# Side-chain swaps in a minibinder against an Oleiagrimonas DUF2059 protein

The target is a DUF2059 domain-containing protein from Oleiagrimonas, and the sequence used may be just one domain of it. The site is helical and rich in methionine, with a stretch from Met47 to Met63 flanked by residues that include Tyr95, Phe78 and Arg128.

Target sequence: MKAFTASGMAAALIFSLATAGVAQAQPKQATPAQVRQLLEVTGSGKMMHGMMEQMNSRMSGFMQQALPCVPASYWNDFAGQKAEQDLIDKLVPIYQKHFTESDMAGLLKFYRTPLGQKVIHEMPETMRESMQIGQSWGKTRMQEMVAKLKKDGTITADGKCPATKSDAQSGGK

The binder is a 66-residue minibinder with three helices.

Starting sequence: SAMELLKEFLKIYFRYQYGEELGELTDEEAREKVDFVKNGPPPSPELKAVFLFFLPPVEELIKMEE

All structures and outcomes here are computed, with no affinity measurement behind them. Each candidate is made from the incumbent, the best design so far, and compared with it.

## The central methionine patch

The first candidate carries Y16P and V50M. Binder Tyr16 lies against target Met47, Gly50, Met51 and Gln54, hydrogen-bonding to Gln54 and the Gly50 backbone, while binder Val50 sits among Met48, Met51 and Met52. Applied to this binder, the pair is predicted to be detrimental to binding. No reliable pose emerges. Proline cannot make the tyrosine's hydrogen bonds and may distort helix 1, though the longer methionine could also contribute.

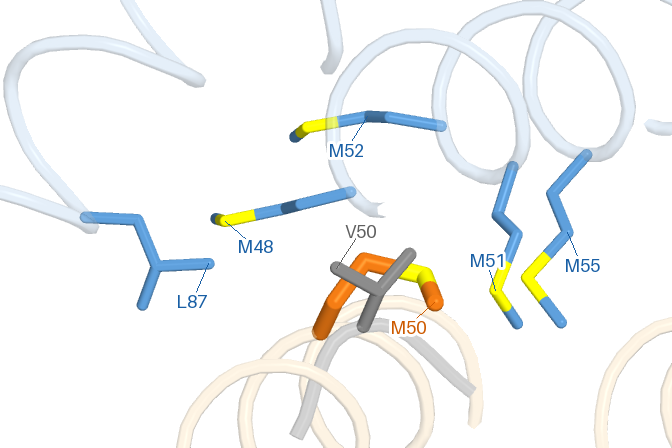
V50M is shown with target Met48, Met51, Met52, Met55 and Leu87, with the old side chain gray, the new one orange and target residues blue, as in all close-ups. Each close-up shows one of several predicted models, with close polar atoms joined by dashes; the discussion ignores those that don't recur across predictions.

Next come S1Y and Y13L. Binder Ser1 grazes target Phe62, and Tyr13 rests on target Met51. The binder bearing both underperforms the incumbent in the prediction, and its placement is uncertain. Losing an aromatic ring beside methionine sulfur is a plausible cost, as is added bulk at the N-terminus.

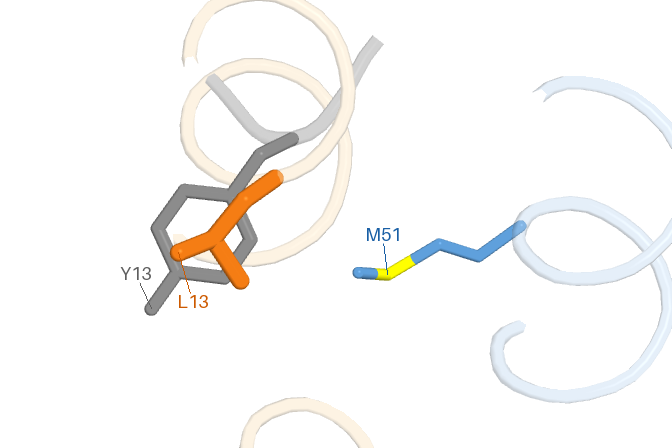
Y13L is shown beside target Met51.

F54H and E60A both alter helix 3. Binder Phe54 contacts target Met52, Met55, Asn56, Met59 and Ala79, whereas Glu60 only brushes Met63. For this variant, the modelled interface binds far worse, with no dependable pose. A smaller, more polar ring may fit this largely nonpolar pocket poorly, but E60A is not tested separately.

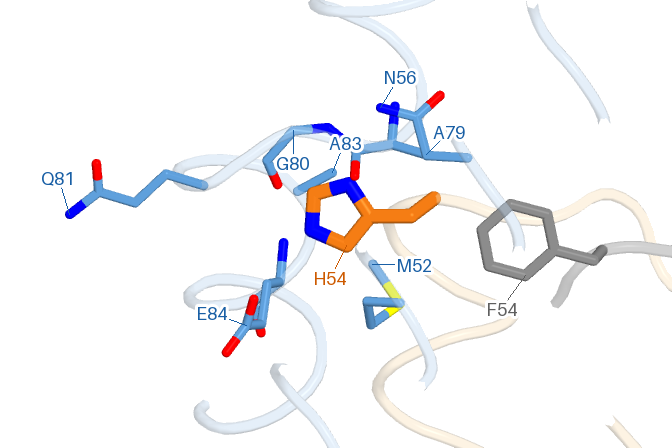
F54H, overlaid on the earlier design's pose, is shown with target Met52, Asn56 and Ala79 among its neighbors.

F51L and F54L replace binder Phe51, which lightly touches target Met51 and Met55, and the pocket-filling Phe54. This candidate is expected to bind the target much more loosely. Its position on the target is unresolved. Leucine remains hydrophobic, so the result suggests that ring size or shape matters at one or both positions.

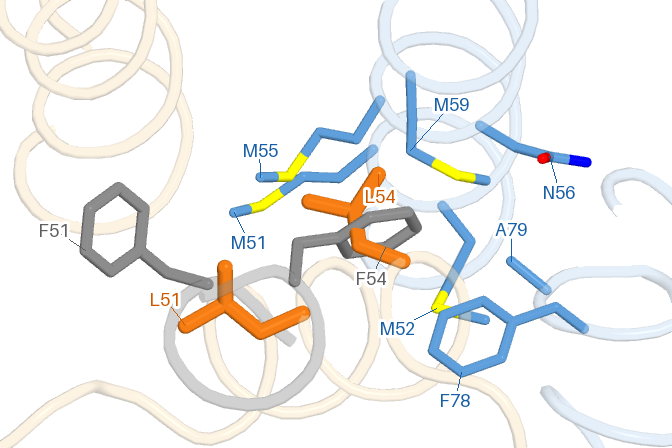
F51L and F54L, overlaid on the earlier design's pose, are shown with target Met51, Met52, Met55, Met59 and Ala79.

## Charged and nonpolar contacts along helices 1 and 3

L5E and E46K act at opposite ends of the site. Binder Leu5 contacts target Arg58, Met59 and Phe62, while Glu46 lies against Leu39, Met48 and Leu91 and hydrogen-bonds to target Tyr95. Together the swaps are predicted to be highly detrimental, and no convincing complex forms. One puts charge on a nonpolar contact and the other removes a hydrogen-bond acceptor; either could be responsible.

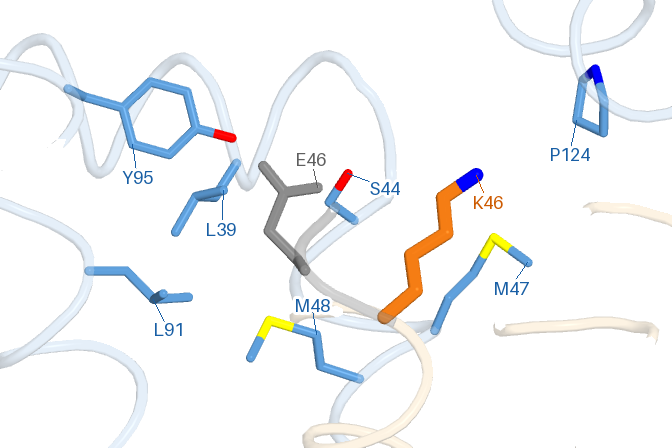
E46K, overlaid on the earlier design's pose, is shown with target Leu39, Ser44, Met48, Leu91 and Tyr95.

V50I and F54Y slightly enlarge neighboring binder residues that share contact with target Met52. The binder bearing them falls far below the incumbent in predicted binding and has no trustworthy pose. Adding a methyl group and a hydroxyl together may crowd this patch, although the candidate cannot show whether either is tolerated alone.

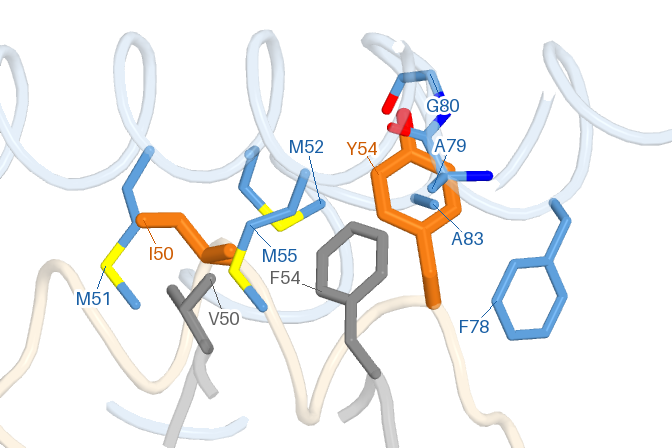
V50I and F54Y, overlaid on the earlier design's pose, are shown with target Met51, Met52, Met55, Phe78 and Ala79.

E8Y is a single swap of the binder glutamate that lies along target Arg58 and forms a salt bridge with it. The variant's interface is computed to bind far worse, and the pose becomes uncertain. Tyrosine cannot supply the negative charge, so loss of the salt bridge is the likely cause, perhaps compounded by the ring's bulk.

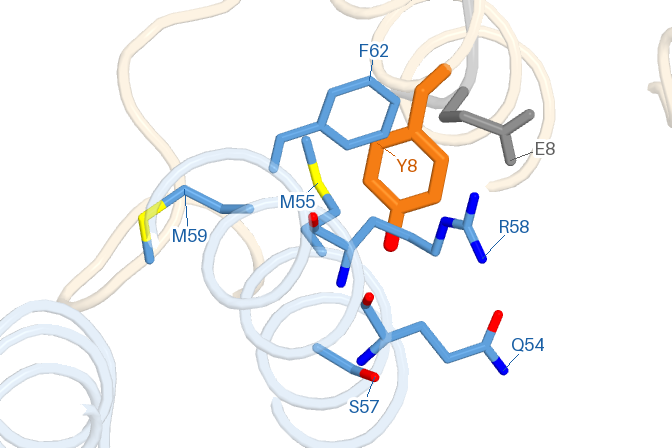
E8Y, overlaid on the earlier design's pose, is shown with target Gln54, Met55, Arg58 and Phe62.

L47E and F54Q change binder Leu47, which nestles among target Met47, Met48 and Met51, and Phe54 in its pocket by Met52 and Met55. The prediction is for much looser binding, without a settled pose. Burying a carboxylate and an amide among methionines would probably cost hydration while returning few hydrogen bonds.

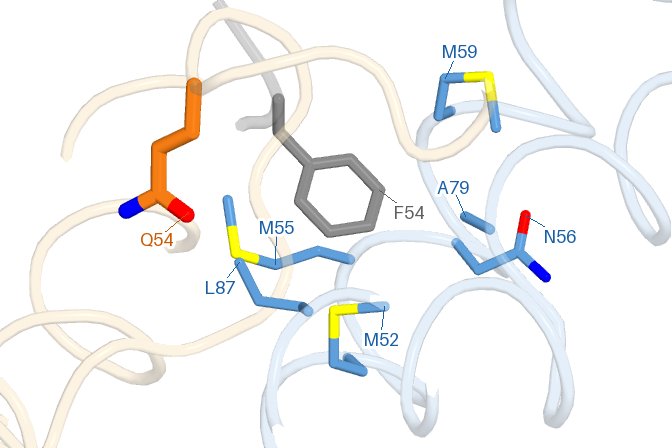
F54Q, overlaid on the earlier design's pose, is shown with target Met52, Met55, Asn56, Met59 and Ala79.

L5V and E60D shorten binder Leu5, the partner of target Arg58, Met59 and Phe62, and Glu60, at the edge of Met63. Applied together, they are predicted to harm binding greatly. The complex cannot be placed with confidence. Valine has less reach than leucine, and both new residues favor helices less than those they replace, so packing or helix stability may suffer.

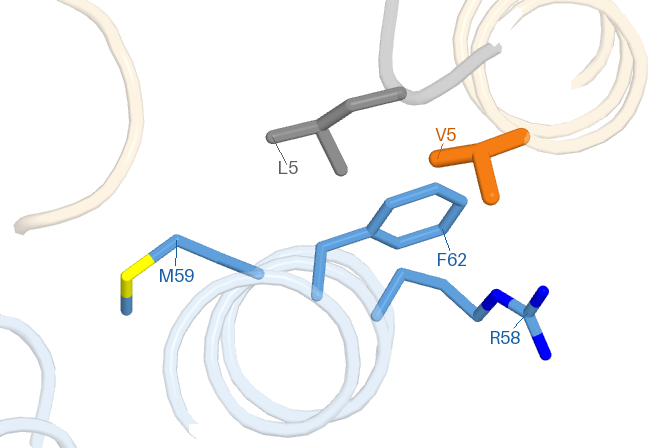
L5V, overlaid on the earlier design's pose, is shown with target Arg58, Met59 and Phe62.

## The Phe62 end of the site and the Met52 pocket

E60I, made alone, replaces the binder glutamate that skims target Met63. The binder bearing it outperforms the incumbent in the prediction and takes its place. Ile60 has no persistent target contact. Binder Leu61 now reaches target Phe62, while binder Glu4 loses Phe62 and Met64 loses target Leu67. The benefit is presumably indirect, perhaps from removing a charge near a nonpolar surface or reseating the end of helix 3.

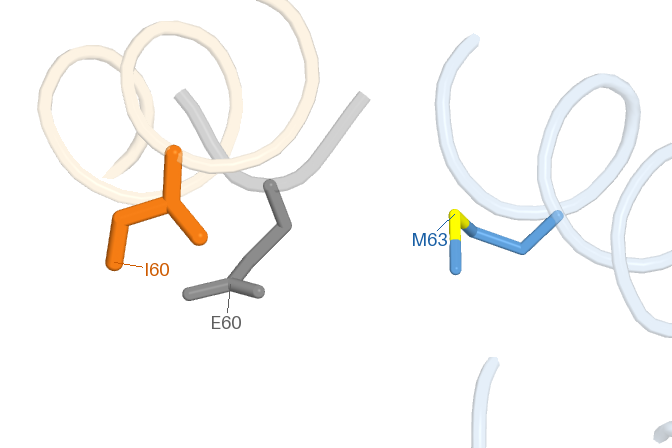
E60I is shown near target Met63.

L5Q and F9H alter adjacent turns of helix 1, where binder Leu5 meets target Arg58, Met59 and Phe62, and Phe9 covers Met55 and Met59. For this variant, the predicted interface binds far worse and yields no credible pose. Both swaps add polarity around Met59, which probably undermines a shared hydrophobic contact.

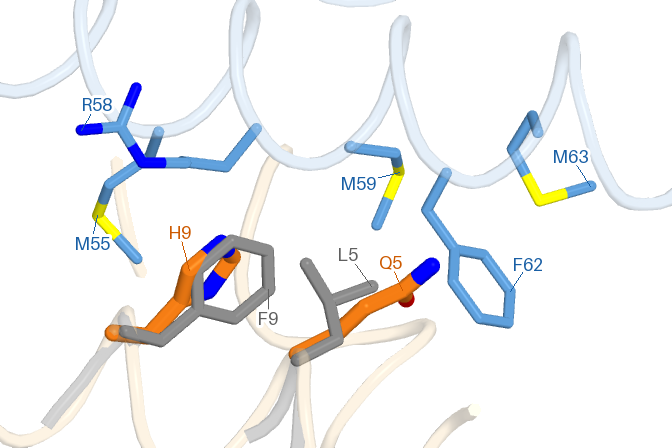
L5Q and F9H, overlaid on the earlier design's pose, are shown with target Met55, Arg58, Met59 and Phe62.

Q17A accompanies a second use of F54Y. Binder Gln17 just reaches target Pro124, and Phe54 occupies the pocket between Met52 and Ala79. The candidate is expected to bind more tightly and becomes the incumbent. Ala17 remains marginal to Pro124. Tyr54 hydrogen-bonds to target Asn56 and the Met52 backbone, and exchanges its Met59 contact for Trp75. Binder Ala2, Glu46 and Leu61 gain target Phe62, Ser44 and Met59, respectively.

The new hydrogen bonds or alanine's helix preference could account for the gain. Either way, the earlier result with V50I does not reflect a general intolerance of Tyr54.

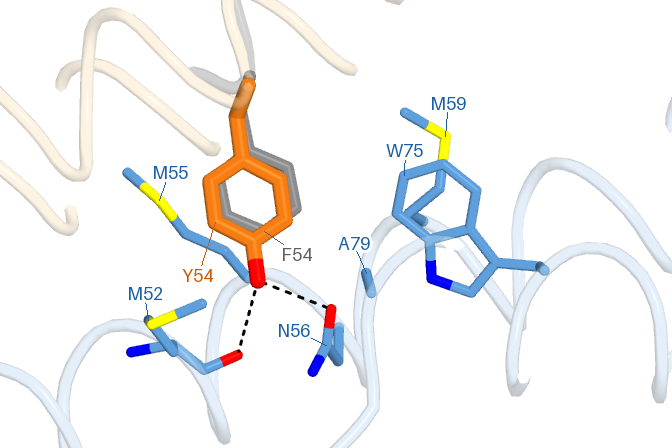
F54Y is shown with target Met52, Met55, Asn56, Met59, Trp75 and Ala79.

A2L enlarges the binder alanine now resting on target Phe62. On this binder, the swap is predicted to be strongly detrimental. Leu2 keeps that contact and Tyr54 gains target Met59, but binder Leu61 loses both Met59 and Phe62. The larger side chain may displace the end of helix 3 from a surface the two helices share.

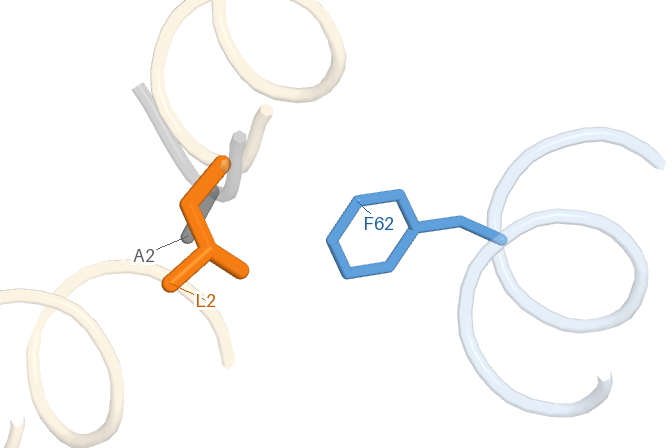
A2L is shown beside target Phe62.

## Helix 2, the adjoining loop and the methionine-facing residues

K38R changes a helix 2 lysine with no lasting target contact, while Y54F removes the hydroxyl from the binder residue bonded to target Asn56 and Met52. The binder bearing both is predicted to underperform the incumbent. Arg38 also stays clear of the target. Phe54 remains in the pocket without the hydrogen bonds or Trp75, and the recently gained contacts of Ala2, Glu46 and Leu61 disappear. These losses may contribute, but K38R is not excluded.

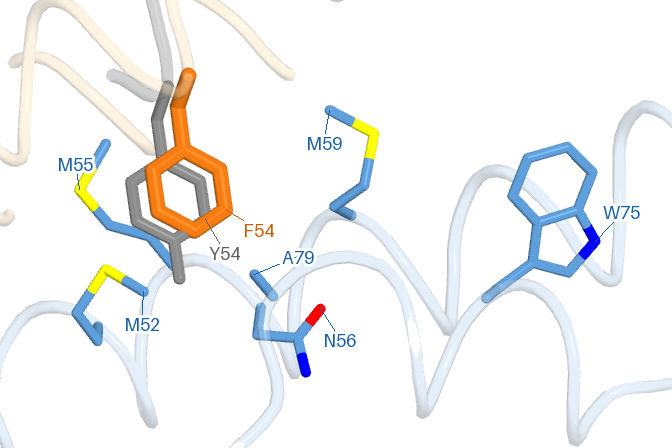
Y54F, from the candidate with K38R, is shown with target Met52, Met55, Asn56, Trp75 and Ala79.

P42S is then paired with the same Y54F swap. Binder Pro42 lies in the loop before helix 3 and makes no consistent target contact, while Tyr54 holds its bonds to target Asn56 and Met52. This variant's modelled interface binds better, and it becomes the incumbent. Ser42 lightly touches target Met127. Position 54 again loses its hydrogen bonds, and binder Ala2 and Leu61 lose Phe62 and Met59, but Glu46 keeps target Ser44.

The tyrosine hydroxyl is therefore dispensable here. Because both candidates share Y54F, the difference lies with P42S or K38R; a more flexible loop may help seat helix 3.

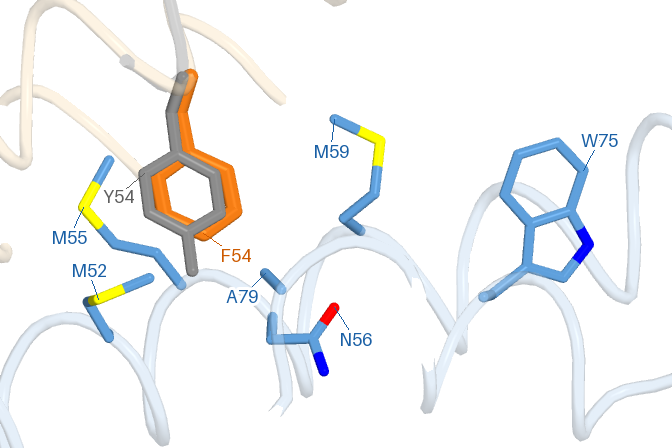
Y54F, from the candidate with P42S, is shown with target Met52, Met55, Asn56, Trp75 and Ala79.

A17G and V50I replace binder Ala17, at the margin of target Pro124, and Val50, among Met48, Met51 and Met52. The candidate is computed to bind more loosely than the incumbent. Gly17 still grazes Pro124, Ile50 adds target Leu87, and binder Phe54 regains Met59, but Glu46 loses Ser44. Glycine may weaken helix 1, or isoleucine may shift helix 3; the added contacts bring no net benefit.

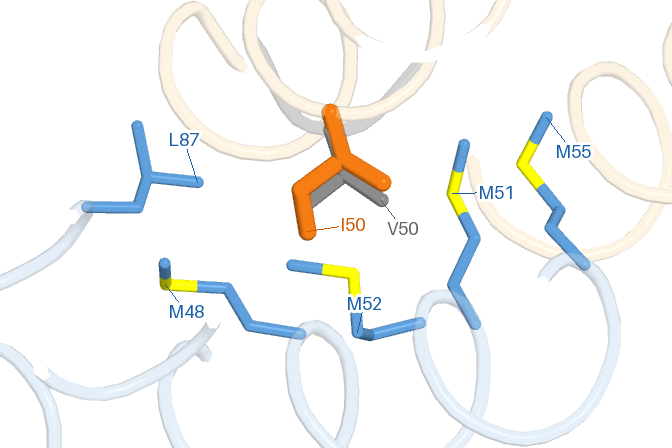
V50I is shown with target Met48, Met51, Met52, Met55 and Leu87.

F9V and F53Y change binder Phe9, on target Met55 and Met59, and Phe53, on Met52, Phe78 and Ala79. Applied to this binder, they are predicted to be about neutral, and the incumbent stays. Val9 retains only Met55. Tyr53 gives up Met52 and Ala79 but keeps Phe78 and hydrogen-bonds to its backbone. The bond may offset the lost packing, or both swaps may simply be tolerated.

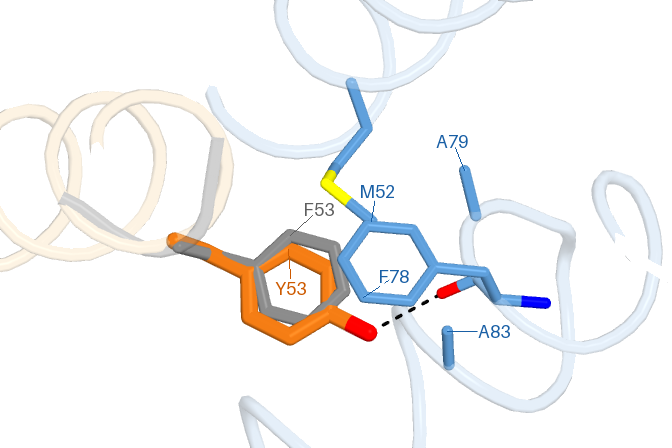
F53Y is shown with target Met52, Phe78, Ala79 and Ala83.

## The assembled interface

The best design carries Q17A, P42S and E60I, with position 54 returned to phenylalanine. It is predicted to bind far better than the starting design, with a confidently modelled interface.

Final sequence: SAMELLKEFLKIYFRYAYGEELGELTDEEAREKVDFVKNGPSPSPELKAVFLFFLPPVEILIKMEE

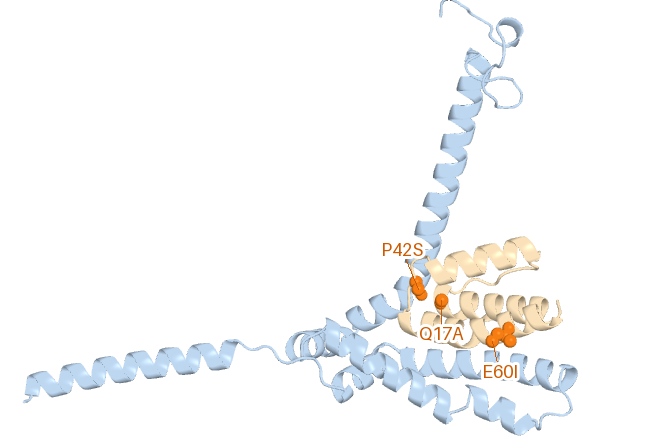
The whole final complex is shown with the target pale blue, the binder pale orange and the side chains that differ from the start as orange spheres.

## What the target asks of a binder

The predictions favor a nonpolar face against the target's methionines, built from binder Leu5, Phe9, Ile12, Tyr13, Leu47, Val50, Phe53, Phe54 and Leu61. Position 54 does best with phenylalanine or tyrosine, depending on the accompanying swaps. Leucine at 5 and valine at 50 fare better than every alternative tried, though always in paired comparisons. Valine at 9 and tyrosine at 53 are accepted together.

Polar contacts border this face. The clearest preference is for Glu8 opposite target Arg58. The best design also keeps Glu46 bonded to target Tyr95, Arg15 and Tyr16 bonded to Gln54, and the Tyr18 backbone bonded to Arg128.

The retained swaps all lie at the margins, where the predictions favor isoleucine at 60 and, with less certain individual credit, alanine at 17 and serine at 42. They argue against leucine at position 2 and, on the evidence of paired swaps, against charged or strongly polar side chains in the methionine patch and proline or glycine at the end of helix 1.